Q: The target is a bacterial peptide chain release factor 3 C-terminal domain-containing protein, with this sequence: MGLHDTGNFKIGDTFTEGEKLKFTGIPSFAPEQFRYIENADPLKFKQLAKGVDQLMDEGVAQLFVSSLNGRKIIGTVGALQFEVIQYRLEHEYNAACRWEPISIYKACWIESDNAAQLADFKRRKHTNMAVDKHGRDVFLADTSYGLALAQENFKDIRFHFTSEF

The starting design is an 84-residue minibinder: SSELEQVLQALEALAARSGSVEEVLAAVLRRKREVEEAAGGRSTPEVRRARRMLANQQITVQARPSLRALKKFLAYARRRLDAQ

The predicted pose of the binder on its target:
Amino acid sequence: MGLHDTGNFKIGDTFTEGEKLKFTGIPSFAPEQFRYIENADPLKFKQLAKGVDQLMDEGVAQLFVSSLNGRKIIGTVGALQFEVIQYRLEHEYNAACRWEPISIYKACWIESDNAAQLADFKRRKHTNMAVDKHGRDVFLADTSYGLALAQENFKDIRFHFTSEF
Amino acid sequence: SSELEQVLQALEALAARSGSVEEVLAAVLRRKREVEEAAGGRSTPEVRRARRMLANQQITVQARPSLRALKKFLAYARRRLDAQ
């Protein structure tokens, strides 16, 4: 099957897949903890932006951009990953960050075949909306009660709790 | 925090007794399987905490190319925790 065309397509795909897997060898997990990431060195904005972008591509944590204030939010499975990110920014990208608290219960990737309901949800929940690195709509629920109410009131919206759906 | 301290302590202990980062990862994955088997499908607060802590360990280890790199990171993280 691949033997007839092995020379042109599979070699290129194999290198790309191998490099991608090496950089993204960490499975995507549902984020459990959230913090704002802020630049701590005014001379290093570009280095920080590059480092965050590349670290999120590796799947070490997840990046959200708040629709309310445009600030960057990092979601992790646990508190140690904030230290991992900070360490790598410092040692691999010559950048510095600091963390600020945010009250988020869960991140939910939302989608719907009902475009009107999705637009209504995004409008009504604007202060809790974000986009991920790929431009997908994310609802950053403040509380478990608020999430349950959102699910009850918007039954045509599918709420996913990982970025893999 | 107690959870961060426990995660760090667990990785420090695994790194100290392992010959490679692959051995540390295998130990974390083994413990994850043991937790799921003991839980039997239940999702209590204790099980969710264990899952979170072990996922944190797994991702931390997978982000390091070698045992030396893992140990350097753990020393950094320990210094940060102790300064608080």

Where do they meet?

A: The site centres on a target helix bearing A79, L80, Q81, E83, V84, Q86 and Y87, alongside the hydrophobic loop residues I26, F29 and V77. The binder's helix 3 lies across those loops and the start of the target helix, while its helices 1 and 4 also touch that helix. All the structures and effects discussed here are a structural model's predictions, plausible but not verified by measurement.

Q: What does L4M do, in the binder's helix 1?

A: It is predicted to strengthen binding, and this mutant becomes the current lead. Leucine and methionine both rest against the target's A79 and L80, while the binder's I59 loses its contact with target I26. The flexible methionine may fit more comfortably, but the contacts do not explain the gain.

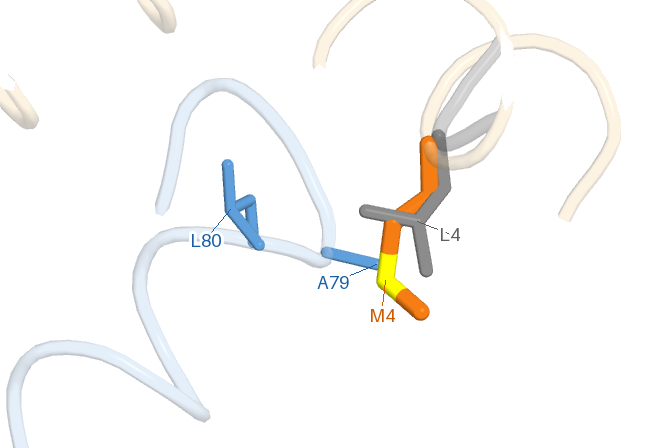
L4M beside target A79 and L80, with the old side chain in gray, the new one in orange and target residues in blue. In every panel, a dashed line is a polar contact in that particular model; the text goes by what most predictions agree on, which may be fewer bonds.

Q: How about E22I, in helix 2?

A: This mutant is predicted to bind far worse. The glutamate has no lasting contact with the target, yet with isoleucine the binder cannot be placed reliably. The cause may lie within the binder, since a β-branched residue suits a helix less well.

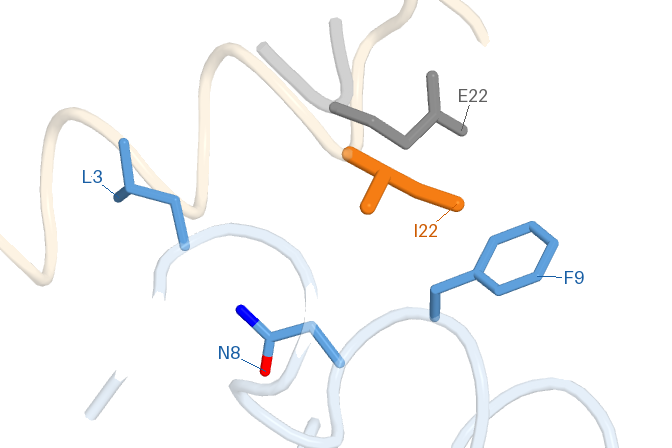
E22I, shown with target L3, N8 and F9.

Q: What happens with M4E?

A: Binding is predicted to weaken sharply. Methionine covers the target's A79 and L80, whereas the glutamate mutant has no dependable docking position. A charge beside that nonpolar patch may be more than this version of the interface can absorb.

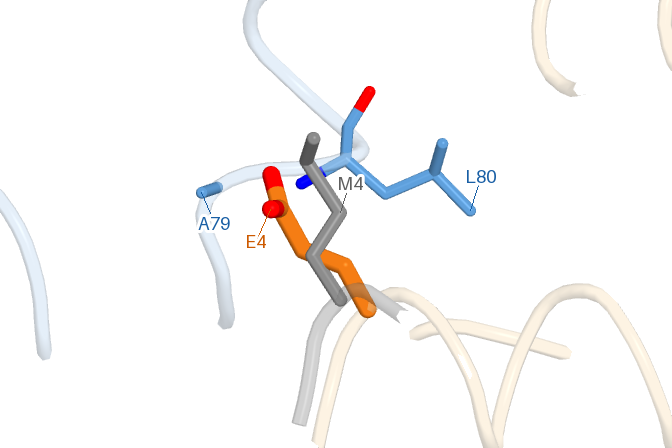
M4E, shown with target A79 and L80.

Q: And L11Y, further along helix 1?

A: It is predicted to bind much worse. Leucine only grazes the target's L80, and with tyrosine the binder's placement becomes uncertain. Perhaps the larger, more polar ring disturbs the packing of the binder's own helices.

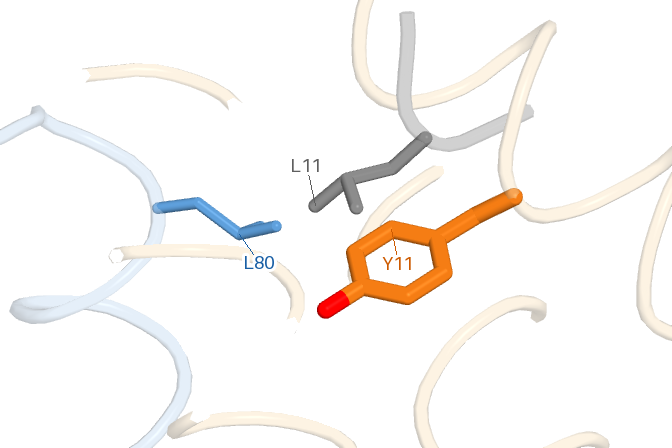
L11Y, shown with target L80.

Q: What comes of A26M, in helix 2?

A: The mutation is predicted to weaken binding greatly. Neither alanine nor methionine touches the target consistently, so the contacts leave this result unexplained.

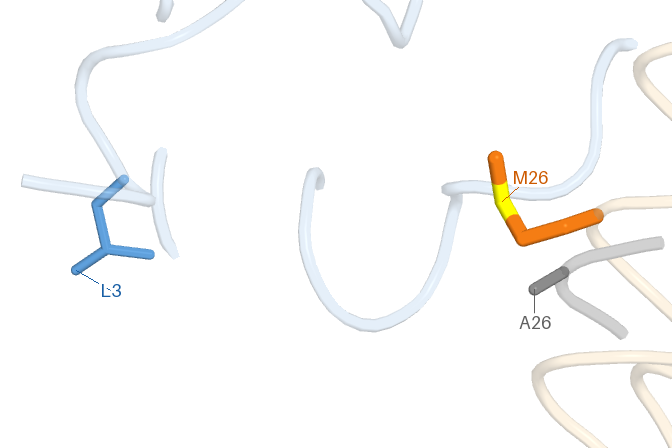
A26M, shown with target L3.

Q: How does K72H fare, in helix 4?

A: It is predicted to bind worse. Lysine just brushes the target's Y87, while histidine lies against it and forms a hydrogen bond to it. Those added contacts do not account for the loss, and they show that a busier interface need not be a better one.

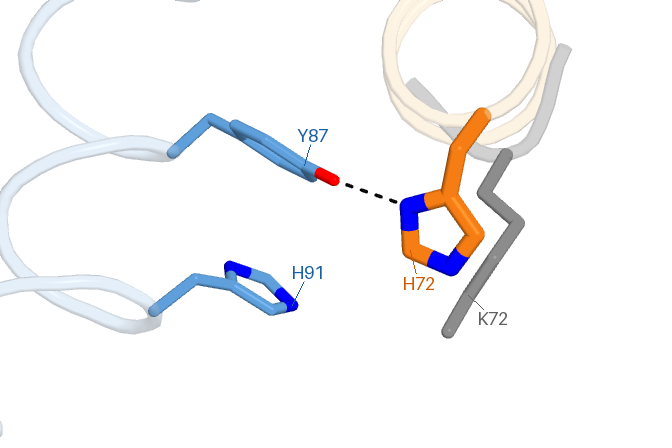
K72H, shown with target Y87 and H91.

Q: What about S20D, in the loop before helix 2?

A: Much weaker binding is predicted. Serine makes no persistent contact with the target, and the aspartate mutant gives no trustworthy arrangement of the complex. The added charge might alter the loop, though the contacts offer no evidence for that.

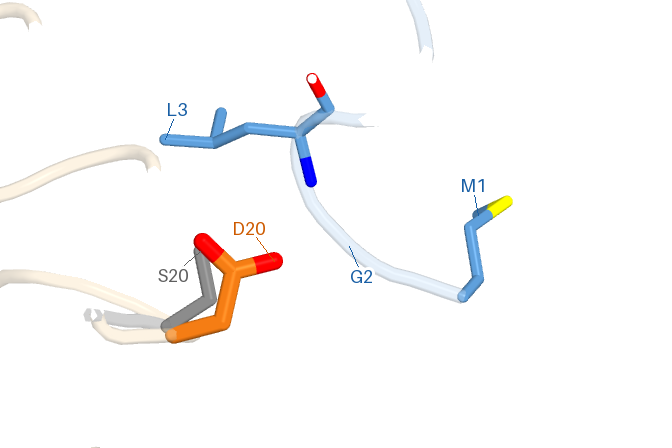
S20D overlaid on the earlier design's pose, with target M1, G2 and L3.

Q: What does A55L do, in helix 3?

A: It is predicted to strengthen binding greatly, making L4M + A55L the current lead. In the previous lead, alanine touches only the target's V77. Leucine keeps that contact and extends to target P27, and the binder's M4 also picks up target E83. The larger nonpolar side chain probably fills space between the two target loops, shielding more hydrophobic surface from water.

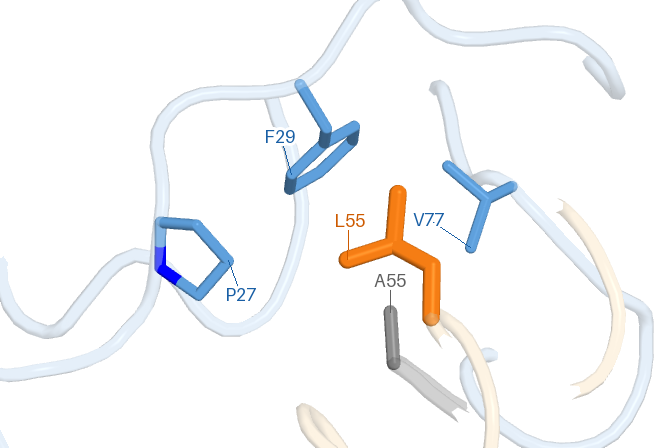
A55L, shown with target P27, F29 and V77.

Q: And L29E, in helix 2?

A: Predicted binding is about the same, so the mutation is not kept. Neither residue engages the target steadily, which may be why the swap from nonpolar to charged is tolerated.

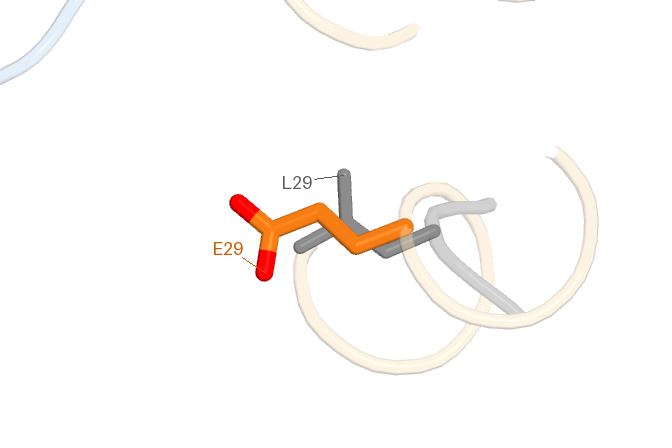
L29E, with no target residue near enough to be drawn.

Q: How does Q58A turn out, in helix 3?

A: This mutant is predicted to bind worse. Glutamine leans on the target's P27, while alanine manages only a glancing touch on I26. A single methyl group seems too short to cover this stretch of loop.

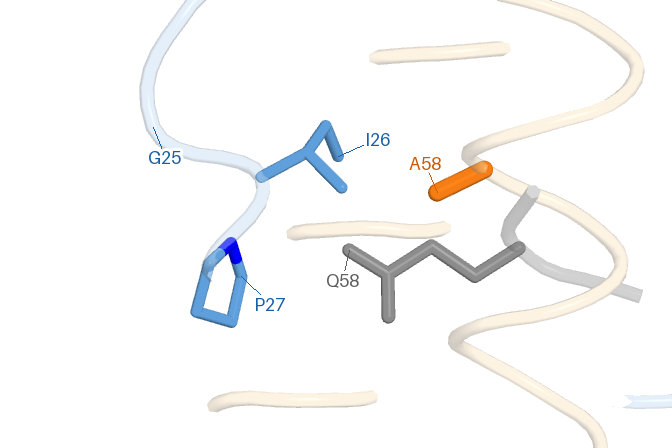
Q58A, shown with target G25, I26 and P27.

Q: What is the effect of R80W, in helix 4?

A: It is predicted to weaken binding severely. Arginine lies along the target's E83, forms a salt bridge with it and hydrogen-bonds to Q86. With tryptophan, no reliable binding mode emerges. A rigid, neutral ring cannot pair with the glutamate's charge, so the binder likely loses a polar anchor.

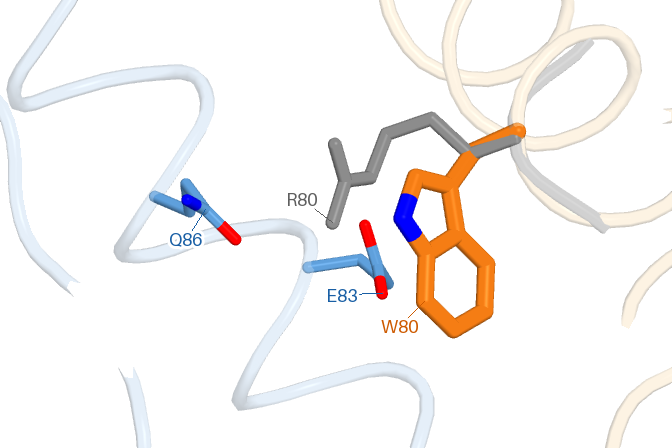
R80W overlaid on the earlier design's pose, with target E83 and Q86.

Q: What about N56S, in helix 3?

A: The mutant is predicted to bind better, and the current lead becomes L4M + A55L + N56S. Asparagine sits against the target's V77 and G78, whereas serine hydrogen-bonds to Q81, as asparagine does in the starting design. Elsewhere, binder R52 gains contact with target V77, and binder T60 with target V84, while M4 lets go of target E83 and Q58 of target P27. The smaller side chain may let helix 3 settle more favorably, so the hydrogen bond need not be the whole reason.

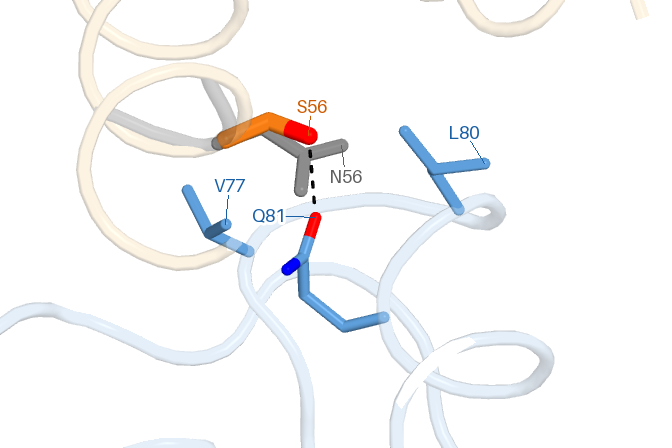
N56S, with the old binder overlaid on the new pose beside target V77, L80 and Q81.

Q: What does M4E do in this background?

A: Here it is predicted to leave binding essentially unchanged, and methionine stays. Glutamate keeps the contacts with the target's A79 and L80, although it comes near the like-charged E83 and the binder shifts position. The earlier, heavy penalty arises without A55L + N56S, so together these may secure the interface enough that it depends less on position 4.

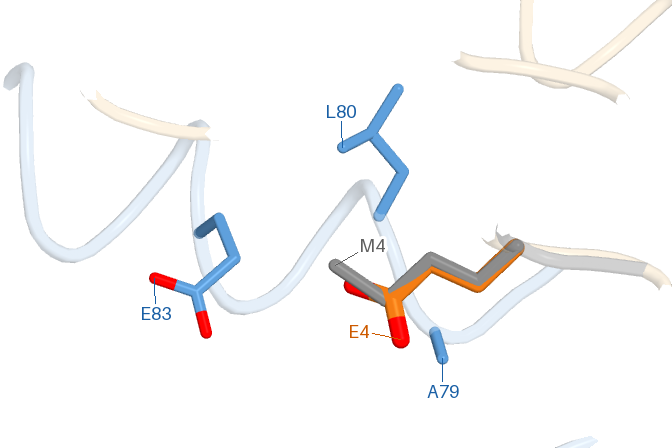
M4E, with the old binder overlaid on the new pose beside target A79, L80 and E83.

Q: How about Y76L, in helix 4?

A: Binding is predicted to be far weaker. Both side chains contact the target's Y87, but in the mutant the binder's R80 no longer packs against target E83. A broad aromatic ring may match Y87 better than leucine does and help hold helix 4 in place.

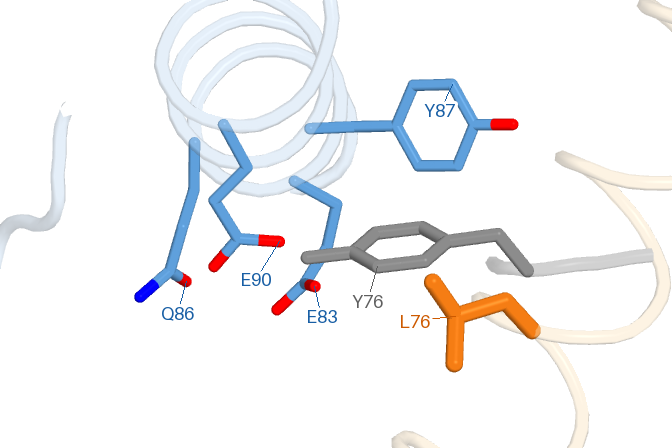
Y76L, shown with target E83, Q86, Y87 and E90.

Q: What happens with M4Q?

A: It is predicted to bind about as well as the current lead, which stands. Glutamine meets the target's A79 and L80 just as methionine does, suggesting that its methylene groups supply enough nonpolar surface.

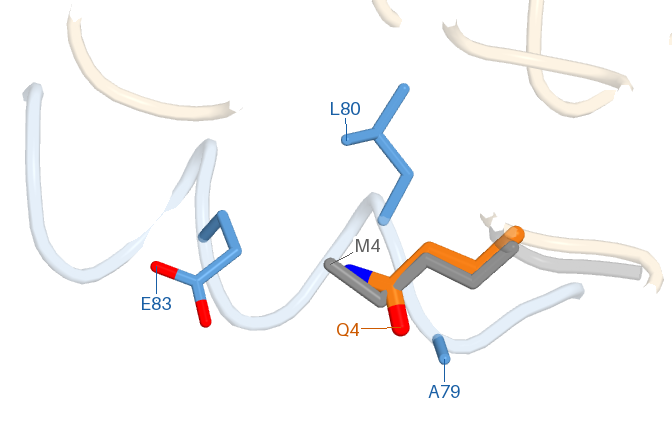
M4Q, shown with target A79, L80 and E83.

Q: And M4K?

A: No real change in binding is predicted, so methionine is retained. Lysine preserves the contacts with the target's A79 and L80 and adds packing and a salt bridge with E83, while the binder's T60 loses target L80. These changes may cancel, or an exposed salt bridge may simply be worth little.

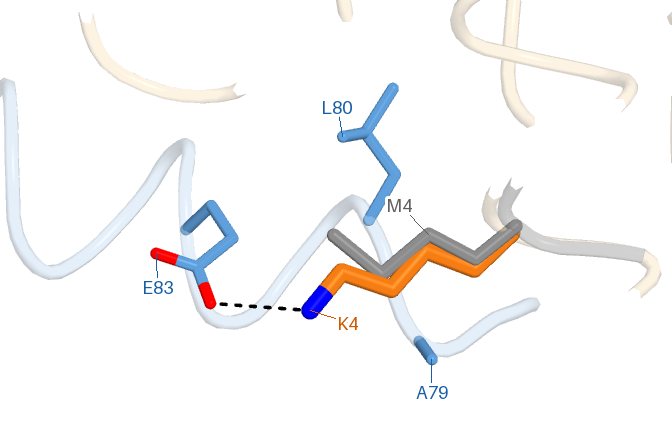
M4K, shown with target A79, L80 and E83.

Q: What does K32Q do, in helix 2?

A: Predicted binding stays about level, and the mutation is not carried forward. Neither lysine nor glutamine has a stable contact with the target, which fits the lack of effect.

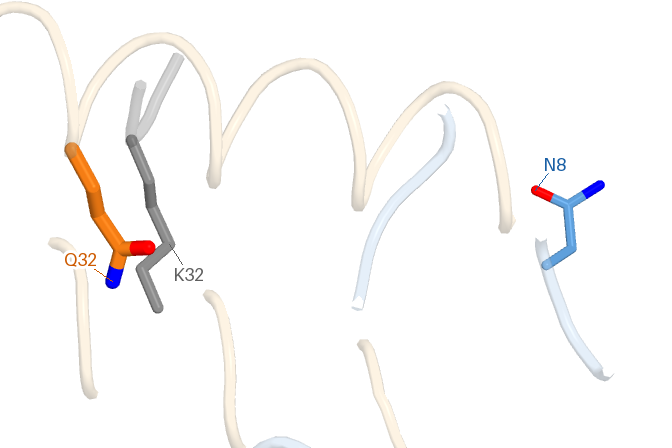
K32Q, shown with target N8.

Q: Which design comes out best overall?

A: L4M + A55L + N56S, which is predicted to bind far better than the starting design and has a confidently modelled interface. Its sequence is: SSEMEQVLQALEALAARSGSVEEVLAAVLRRKREVEEAAGGRSTPEVRRARRMLLSQQITVQARPSLRALKKFLAYARRRLDAQ

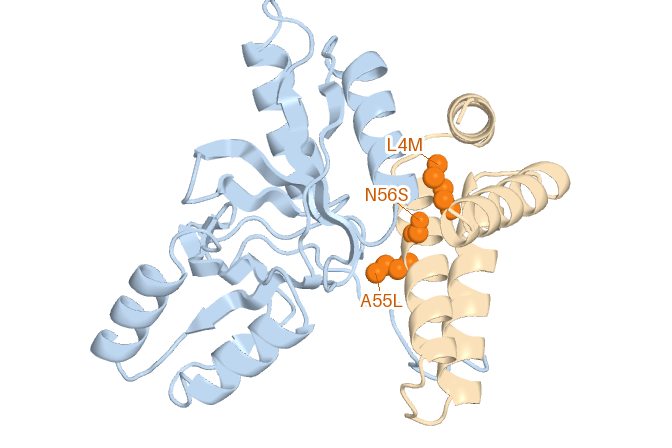
The whole final complex, with the target in pale blue, the binder in pale orange and the side chains of L4M + A55L + N56S as orange spheres.

Q: So what does this target want from a binder?

A: On the binder's helix 3, the predictions favor a sizeable nonpolar residue at 55, where leucine meets target P27, F29 and V77, and a small polar one at 56, where serine bonds to target Q81. Position 58 does better with the reach of glutamine, which in the final design hydrogen-bonds to the backbone of target G25. On helix 4, they favor an aromatic ring at 76 against target Y87, and arginine at 80 for target E83 and Q86. The binder's R52, I59, T60, Q62, R64 and F73 also form the interface, but no mutant tests their preferences.

At position 4, methionine suits target A79 and L80, and long polar side chains do about as well once A55L + N56S is present. The predictions argue against trimming 58 to alanine, replacing Y76 with leucine or R80 with tryptophan, and placing histidine at 72. They also disfavor L11Y, S20D, E22I and A26M, so a binder position with little or no target contact is not necessarily free to change.